Designing a nanobody against ribosomal protein uL24

This site on large ribosomal subunit protein uL24 is a surface of strands and loops where acidic and basic side chains mingle with a few hydrophobic ones. Covering a polar group costs it its water, so a binder has to offer hydrogen bonds or opposite charges in return, while also fitting the scattered nonpolar patches.

Target sequence: MLIKTGDKVRVISGKDRGQEGTVKKVISAKNRIVVEGVNKIKKHQKPTNVNPQGGIVDIEAPIDASNVMYLDPSTNEPTRLGVRREDGKRVRYAKKSGKDLEN

Starting nanobody: EVQLVESGGGLVQTGDSLRLSCAASGSTSRINSAAWFRQAPGKQRELVARVFSSGSLDYADFAKVRFTISRDTAKQTVYLQMSSLRPEDTAVYYCAVNKGLDQYWGQGTQVTVSS

Co-folded model of the target and the binder:
């Protein structure tokens, strides 16, 4: 998976298509990600000693990483990512613009 | 269809502040994000700041300290508050929105910062 925490992405398929946000969490083993503001669901949480209120809360549930594309800040458009080596290090790049990504 | 009109640009001196406005009209529901870009003569257009529909913000490194993006959803307007302006901030500033899979741009407003 080339998507990393902190990346800006757009949802390109599924029920959240068109939404955009920052990747909060990457679940690499399942090829899933959590994106801020995307796939909000209500979850019933039982009261506990550390959270005595419990109740219904809103969370961002994971989505399949194949449903998103990186949002290129230089073009404000979604792009697929590639990887190349620069001085022996792997560097991600935006395929559409050819620009390297930071991180 | 979204139409964007920028305003608030002009000629200012180093150290001055400006607030740019971007008024959105037309089918403005369900906008995913709004952003400011800038393009200086002979340079590529670059992101300045972006606000997502969630309220999350995204700033370019050069803008993190000196610029603030905000929005007024009642007026369908996005703002860029610029402070401590420097000559290198001289550029045409563009407003852009993403709605669904579509992208819309304004015509731009000139900001010129004299030394």

Nothing here has been made or tested at the bench; all structures and effects on binding are predictions. Residues are numbered sequentially along each chain, without an antibody numbering scheme.

At the start, the binder's CDR1 lies against target G18 and E20, CDR2 reaches K8, E20, G21, E36, L71 and N76, and CDR3 meets R17, E20 and N76. The framework adds contacts with target P73, N76 and K99. Every mutation is in the binder, and each variant is built on and compared with the baseline, the best design so far.

1. Swapped into the baseline, L101Y is predicted to impair binding severely. The CDR3 leucine rests against target R17, whereas the tyrosine variant cannot be placed reliably on the target. Arginine's stem offers some nonpolar surface, but a broad, rigid ring may be the wrong shape to use it here. The leucine stays.

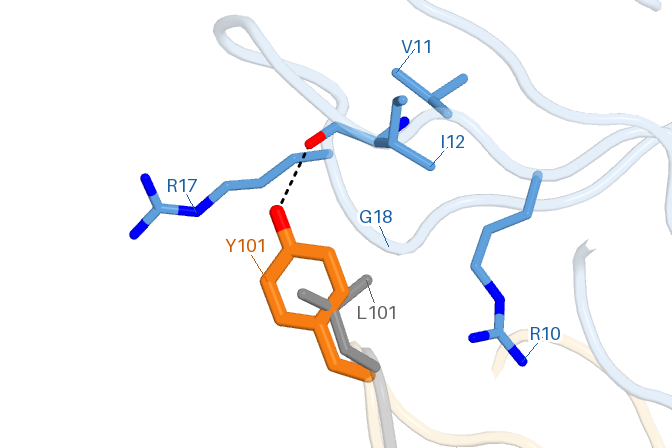
L101Y near target R10, I12 and R17, with the old side chain gray, the new one orange and target residues blue. Here and below, any dashes link polar atoms that lie close in one sampled model; some don't hold up in repeat predictions, and the text doesn't count them.

2. N32V/L101V yields a binder expected to grip less firmly than the baseline. In CDR1, N32 hydrogen-bonds to the backbone of target G18 and touches E20. Valine cannot make that bond, and at 101 it has less reach toward R17 than leucine. The modelled placement is uncertain and either mutation could be responsible, so both are dropped.

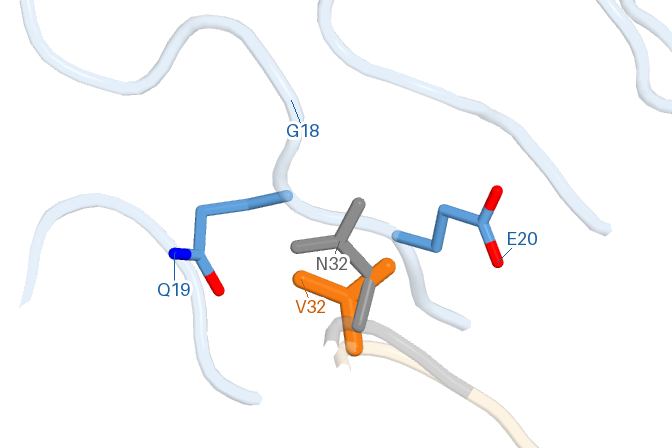
N32V beside target G18, Q19 and E20.

3. With N32T/L101H included, the binder is predicted to underperform the baseline by a wide margin. No dependable binding geometry emerges to replace the contacts with target G18 and R17. Threonine, like valine, branches close to the backbone, and histidine puts another ring at 101. Either shape might fit poorly, and neither is kept.

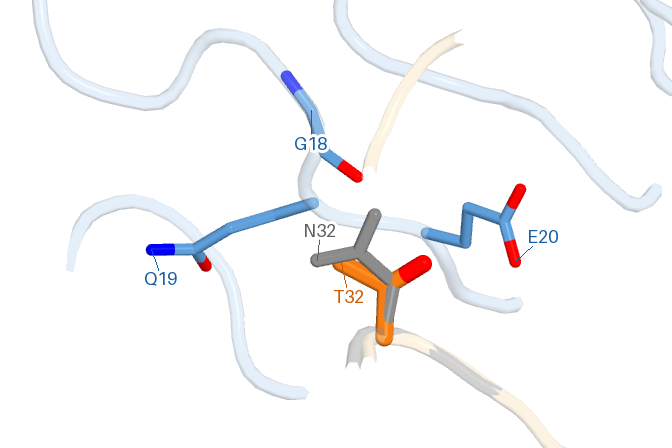
N32T near target G18, Q19 and E20, with the variant laid onto the earlier design's pose.

4. The D58E/L101M variant binds more strongly than the baseline in the model. Where leucine touches only target R17, methionine also reaches R10 and I12. In CDR2, E58 still touches target K8 but loses aspartate's salt bridge. Elsewhere, binder F52 gains target L71, and binder Q44 loses its hydrogen bond to K99. The flexible, unbranched methionine is the likelier source of the gain, though the pair does not prove it. Both mutations enter the baseline.

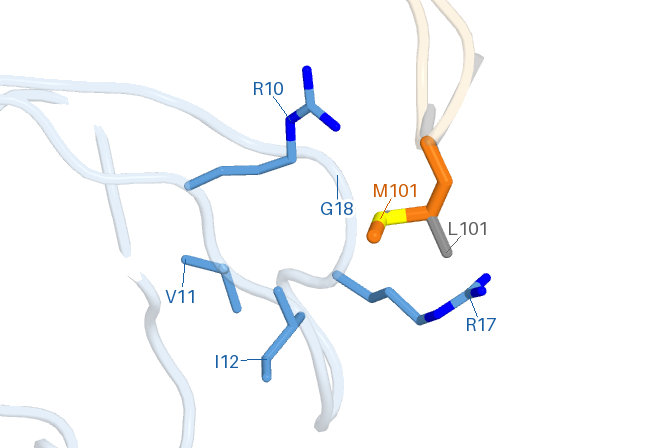
L101M among target R10, I12 and R17.

5. According to the prediction, R50Y/G100S binds far worse than the baseline. R50 in CDR2 hydrogen-bonds to target N76, while G100 in CDR3 only grazes R10 and G18. The variant's position on the target is unresolved. Tyrosine may fail to reproduce arginine's bond, or serine may restrict a loop that relies on glycine's freedom. Both are discarded.

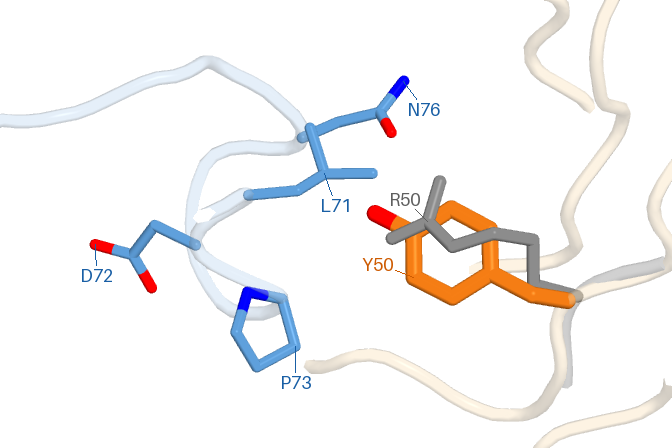
R50Y near target L71, P73 and N76, with the variant laid onto the earlier design's pose.

6. Predicted affinity for F52H/Q103G is badly compromised. F52 in CDR2 spreads across target K8, E20, G21 and L71, and Q103 in CDR3 hydrogen-bonds to the N76 backbone. Histidine is smaller and more polar than phenylalanine, and glycine has no side chain at all. With no trustworthy complex to inspect, the loss cannot be assigned to either, and the baseline stands.

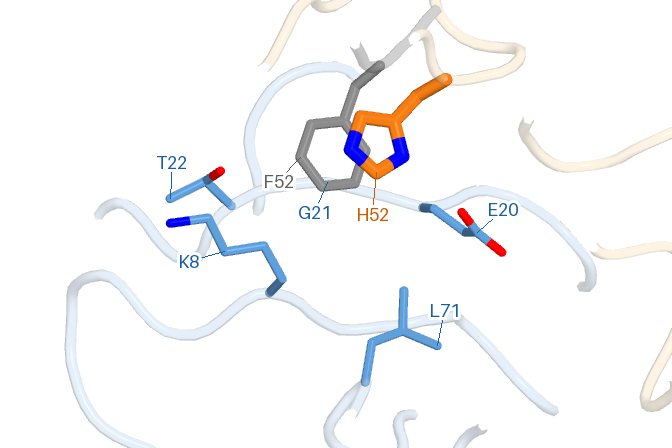
F52H facing target K8, E20, G21 and L71.

7. Introducing R50P sharply weakens computed binding. The model finds no convincing way to seat this variant. Proline cannot supply arginine's hydrogen bond to target N76, and it also removes a backbone NH, which can disturb a strand. This single mutation shows that position 50 is sensitive, but cannot separate a lost contact from a distorted binder. R50 is retained.

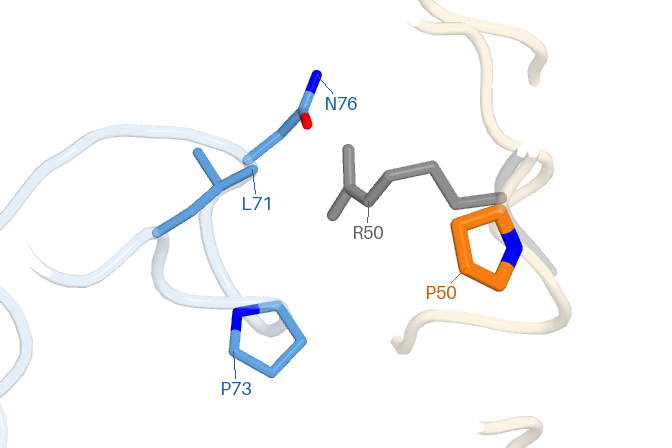
R50P near target L71, P73 and N76, with the variant laid onto the earlier design's pose.

8. F52W/S54N gives a binder predicted to hold the target much less firmly. Tryptophan keeps target K8, E20 and L71 but loses G21, and N54 in CDR2 turns a simple contact with E36 into a hydrogen bond. Binder R50 gains a bond to the P73 backbone, and M101 reaches G18. However, binder S33 loses its bond to E20, and E58 leaves K8. The larger ring may shift the interface at a cost the new contacts cannot repay. Neither mutation is adopted.

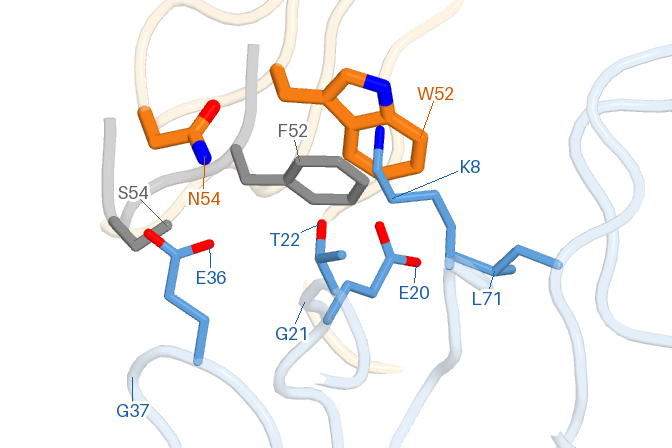
F52W/S54N with target K8, E20, G21, E36 and L71.

9. Carrying S33Y/R50Y, the binder is expected to fall far behind the baseline. S33 in CDR1 hydrogen-bonds to target E20, and R50 to N76; the double tyrosine variant has no well-defined fit. Tyrosine can hydrogen-bond too, but its hydroxyl sits much farther out than serine's, so the same chemistry may end up in the wrong place. The original residues stay.

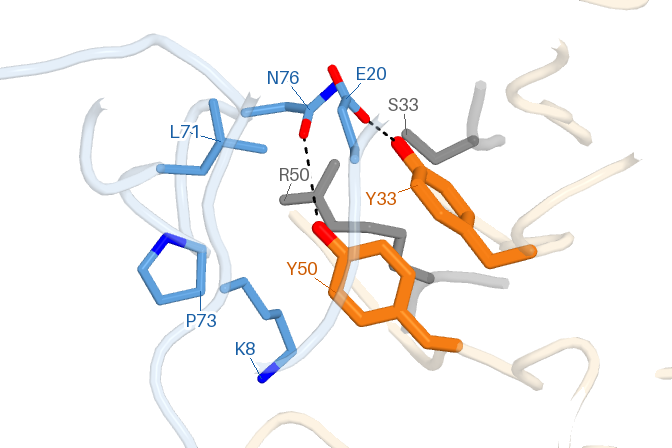
S33Y/R50Y near target K8, E20, L71, P73 and N76.

10. S56F/E58Y binds much more weakly in the model. S56 in CDR2 only brushes target T22 and E36, and E58 lies against K8. The variant cannot be positioned with certainty. Aromatic rings may crowd this polar edge, and tyrosine also removes a negative charge beside the lysine. The pair is set aside.

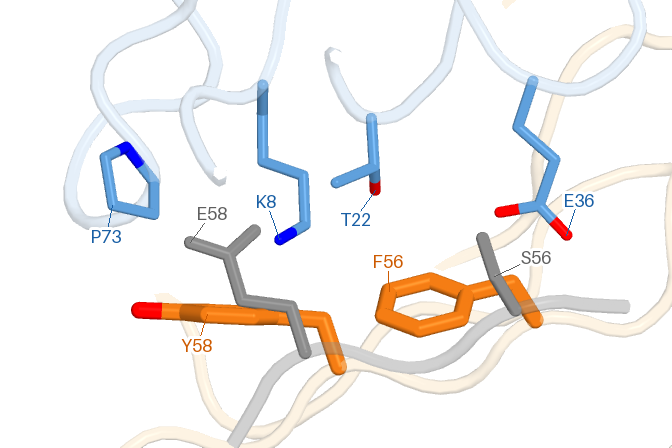
S56F/E58Y near target K8, T22, E36 and P73.

11. The prediction puts F52L/S56H far below the baseline, again without a reliable placement. Leucine remains hydrophobic but lacks the flat face that phenylalanine presents to target K8, E20, G21 and L71. Histidine adds bulk where serine scarcely meets T22 and E36. Either could explain the loss, and neither goes forward.

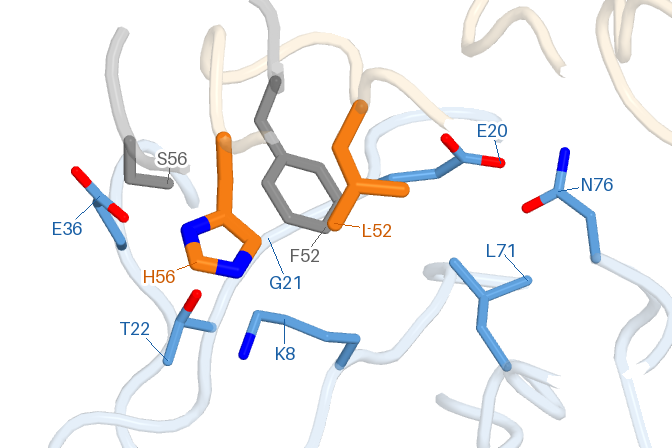
F52L/S56H near target K8, E20, G21, T22, E36 and L71.

12. For S54D/N98Q, predicted affinity is reduced. In the baseline, binder S54 touches target E36, and N98 in CDR3 hydrogen-bonds to both E20 and N76. The variant binds in a different pose, with D54 forming a salt bridge to target K95 and Q98 touching target G98. Repulsion between aspartate and E36, or glutamine's extra length, may disfavor the original arrangement. The baseline is unchanged.

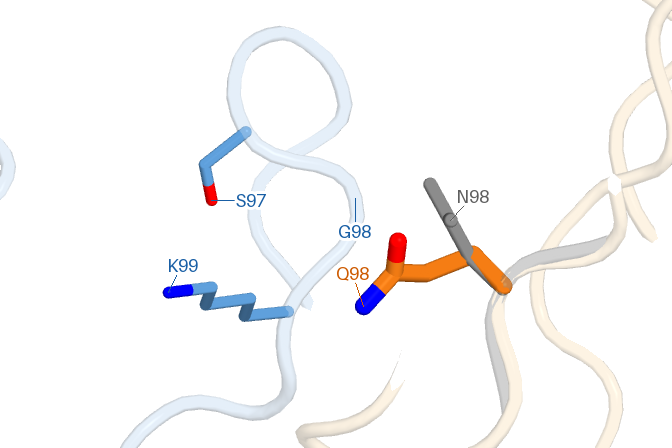
N98Q near target S97, G98 and K99, with the old binder laid onto the new pose.

13. Placed in the baseline, F52Y/M101E greatly impairs predicted binding and leaves the geometry in doubt. Tyrosine adds a hydroxyl to the ring lying over target K8, E20, G21 and L71. Glutamate might seem a natural partner for target R10 and R17, but it gives up methionine's nonpolar surface beside I12. Either polar group may be costly to bury, and both mutations are dropped.

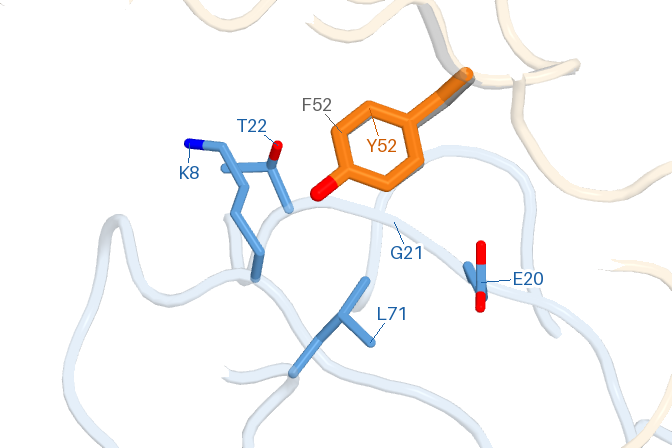
F52Y near target K8, E20, G21 and L71, with the variant laid onto the earlier design's pose.

14. F52I/M101F produces a binder expected to grip far less firmly. Both positions stay hydrophobic, yet no credible complex results. This suggests that shape matters: isoleucine may not cover the surface around target G21 as a ring does, and phenylalanine may not bend among R10, I12 and R17 as methionine can. F52 and M101 remain.

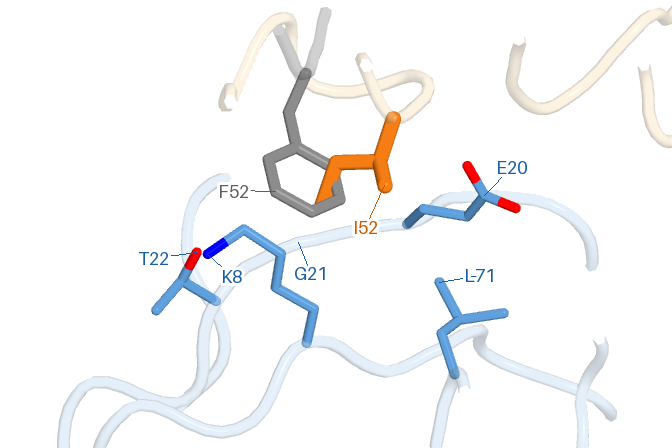
F52I facing target K8, E20, G21 and L71.

15. With Q103S, the binder is predicted to outbind the baseline. Glutamine touches target N76 and hydrogen-bonds to its backbone, whereas serine only skims R10 and N76. The contacts do not explain the gain, although a shorter side chain may cost less to immobilize. Evidently this hydrogen bond is dispensable, and S103 joins the baseline.

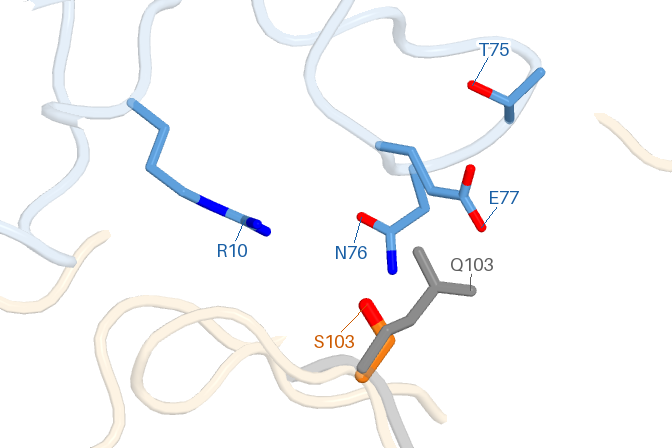
Q103S beside target R10, T75, N76 and E77.

16. N32A/E58D binds more strongly in the model. Alanine gives up asparagine's bond to the target G18 backbone, but keeps contact with E20 and adds Q19. Aspartate at 58 restores the salt bridge to target K8. A compact methyl group may settle closely against the target, and the ion pair may help too, though their shares are not separated here. Both mutations are carried forward.

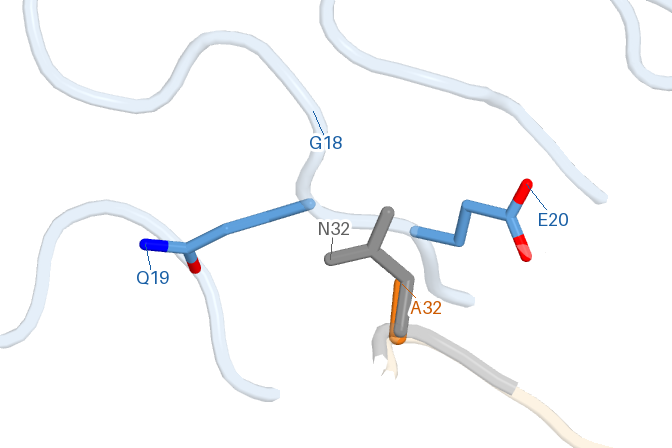
N32A against target G18, Q19 and E20.

17. According to the prediction, R30N/D58E binds about as well as the baseline. Position 30 in CDR1 makes no lasting target contact with either residue. E58 again touches target K8 without the salt bridge, and binder F52 again picks up L71. Unless R30N masks an effect, the two acids are roughly interchangeable, which points to M101 and A32 as the likelier causes of the gains in variants 4 and 16. The baseline keeps R30 and D58.

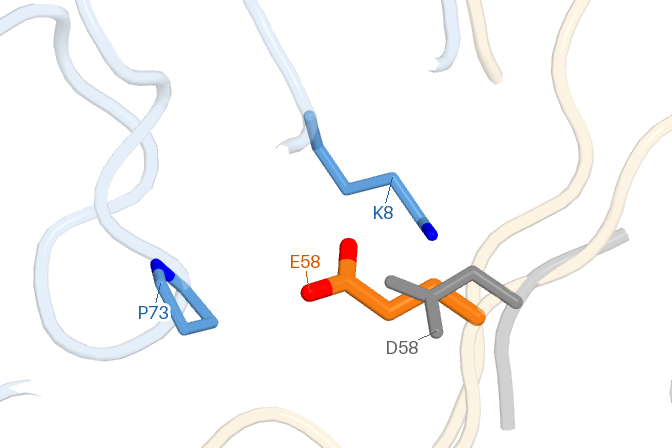
D58E near target K8 and P73.

18. Computed affinity for S56T/N98I is heavily compromised. Threonine only grazes target E36, much as serine does. Isoleucine touches target R10, L71, N76 and P78, but cannot make asparagine's hydrogen bonds to E20 and N76. The backbone of binder G100 gains a bond to R10, and binder D61 no longer sits near the like-charged E102, while M101 loses R10. Leaving E20 and N76 without their partner plausibly outweighs the new contacts, though S56T may contribute. Neither mutation is kept.

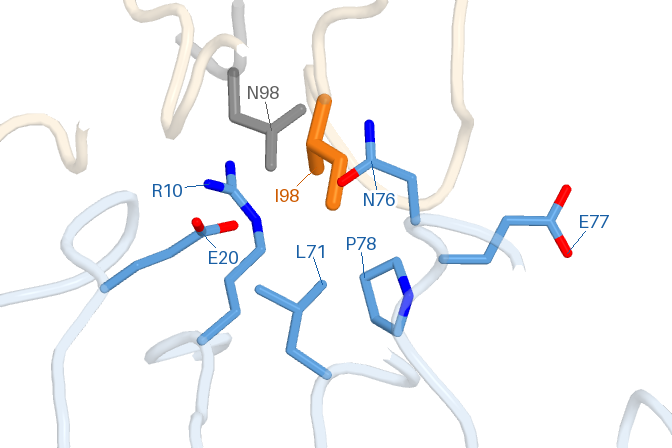
N98I among target R10, E20, L71, N76 and P78.

The best design overall is variant 16, which differs from the start by N32A/L101M/Q103S. It is predicted to bind far better than the starting nanobody, and its modelled interface is well defined.

Final nanobody: EVQLVESGGGLVQTGDSLRLSCAASGSTSRIASAAWFRQAPGKQRELVARVFSSGSLDYADFAKVRFTISRDTAKQTVYLQMSSLRPEDTAVYYCAVNKGMDSYWGQGTQVTVSS

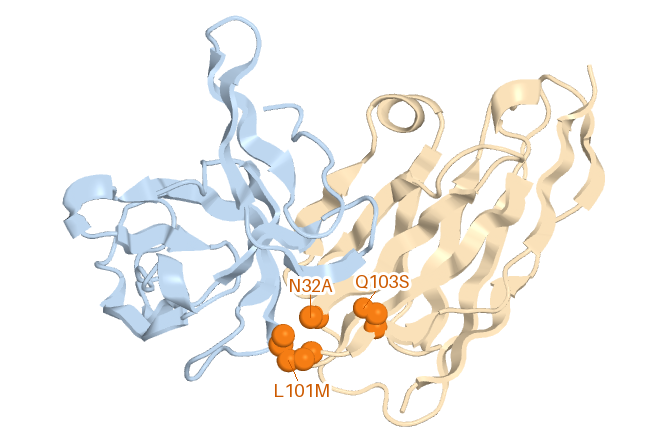
The final complex, with the target pale blue, the binder pale orange and side chains that differ from the start shown as orange spheres.

The predictions favor a binder that satisfies target E20 and N76 with well-placed polar groups: serine at 33 for E20, arginine at 50 for N76, and asparagine at 98 bridging the two. Beside them, they favor phenylalanine at 52, lying over target K8, E20 and G21. Every variant that replaces one of these residues fares worse, although only position 50 is changed on its own. Framework F37 and W105 also flank target N76, with L47 against P73 and Q44 bonding to K99.

Around this core, the predictions favor flexible, nonpolar methionine at 101 for target R10, I12 and R17, small side chains such as alanine at 32 and serine at 103, and either acid at 58 beside target K8. They argue against rings at 101, proline at 50 and, less certainly, added bulk at 33 or 56, valine or threonine at 32, and an acid at 54 next to target E36. On this surface, fit appears to matter more than simply adding hydrogen bonds or hydrophobic bulk.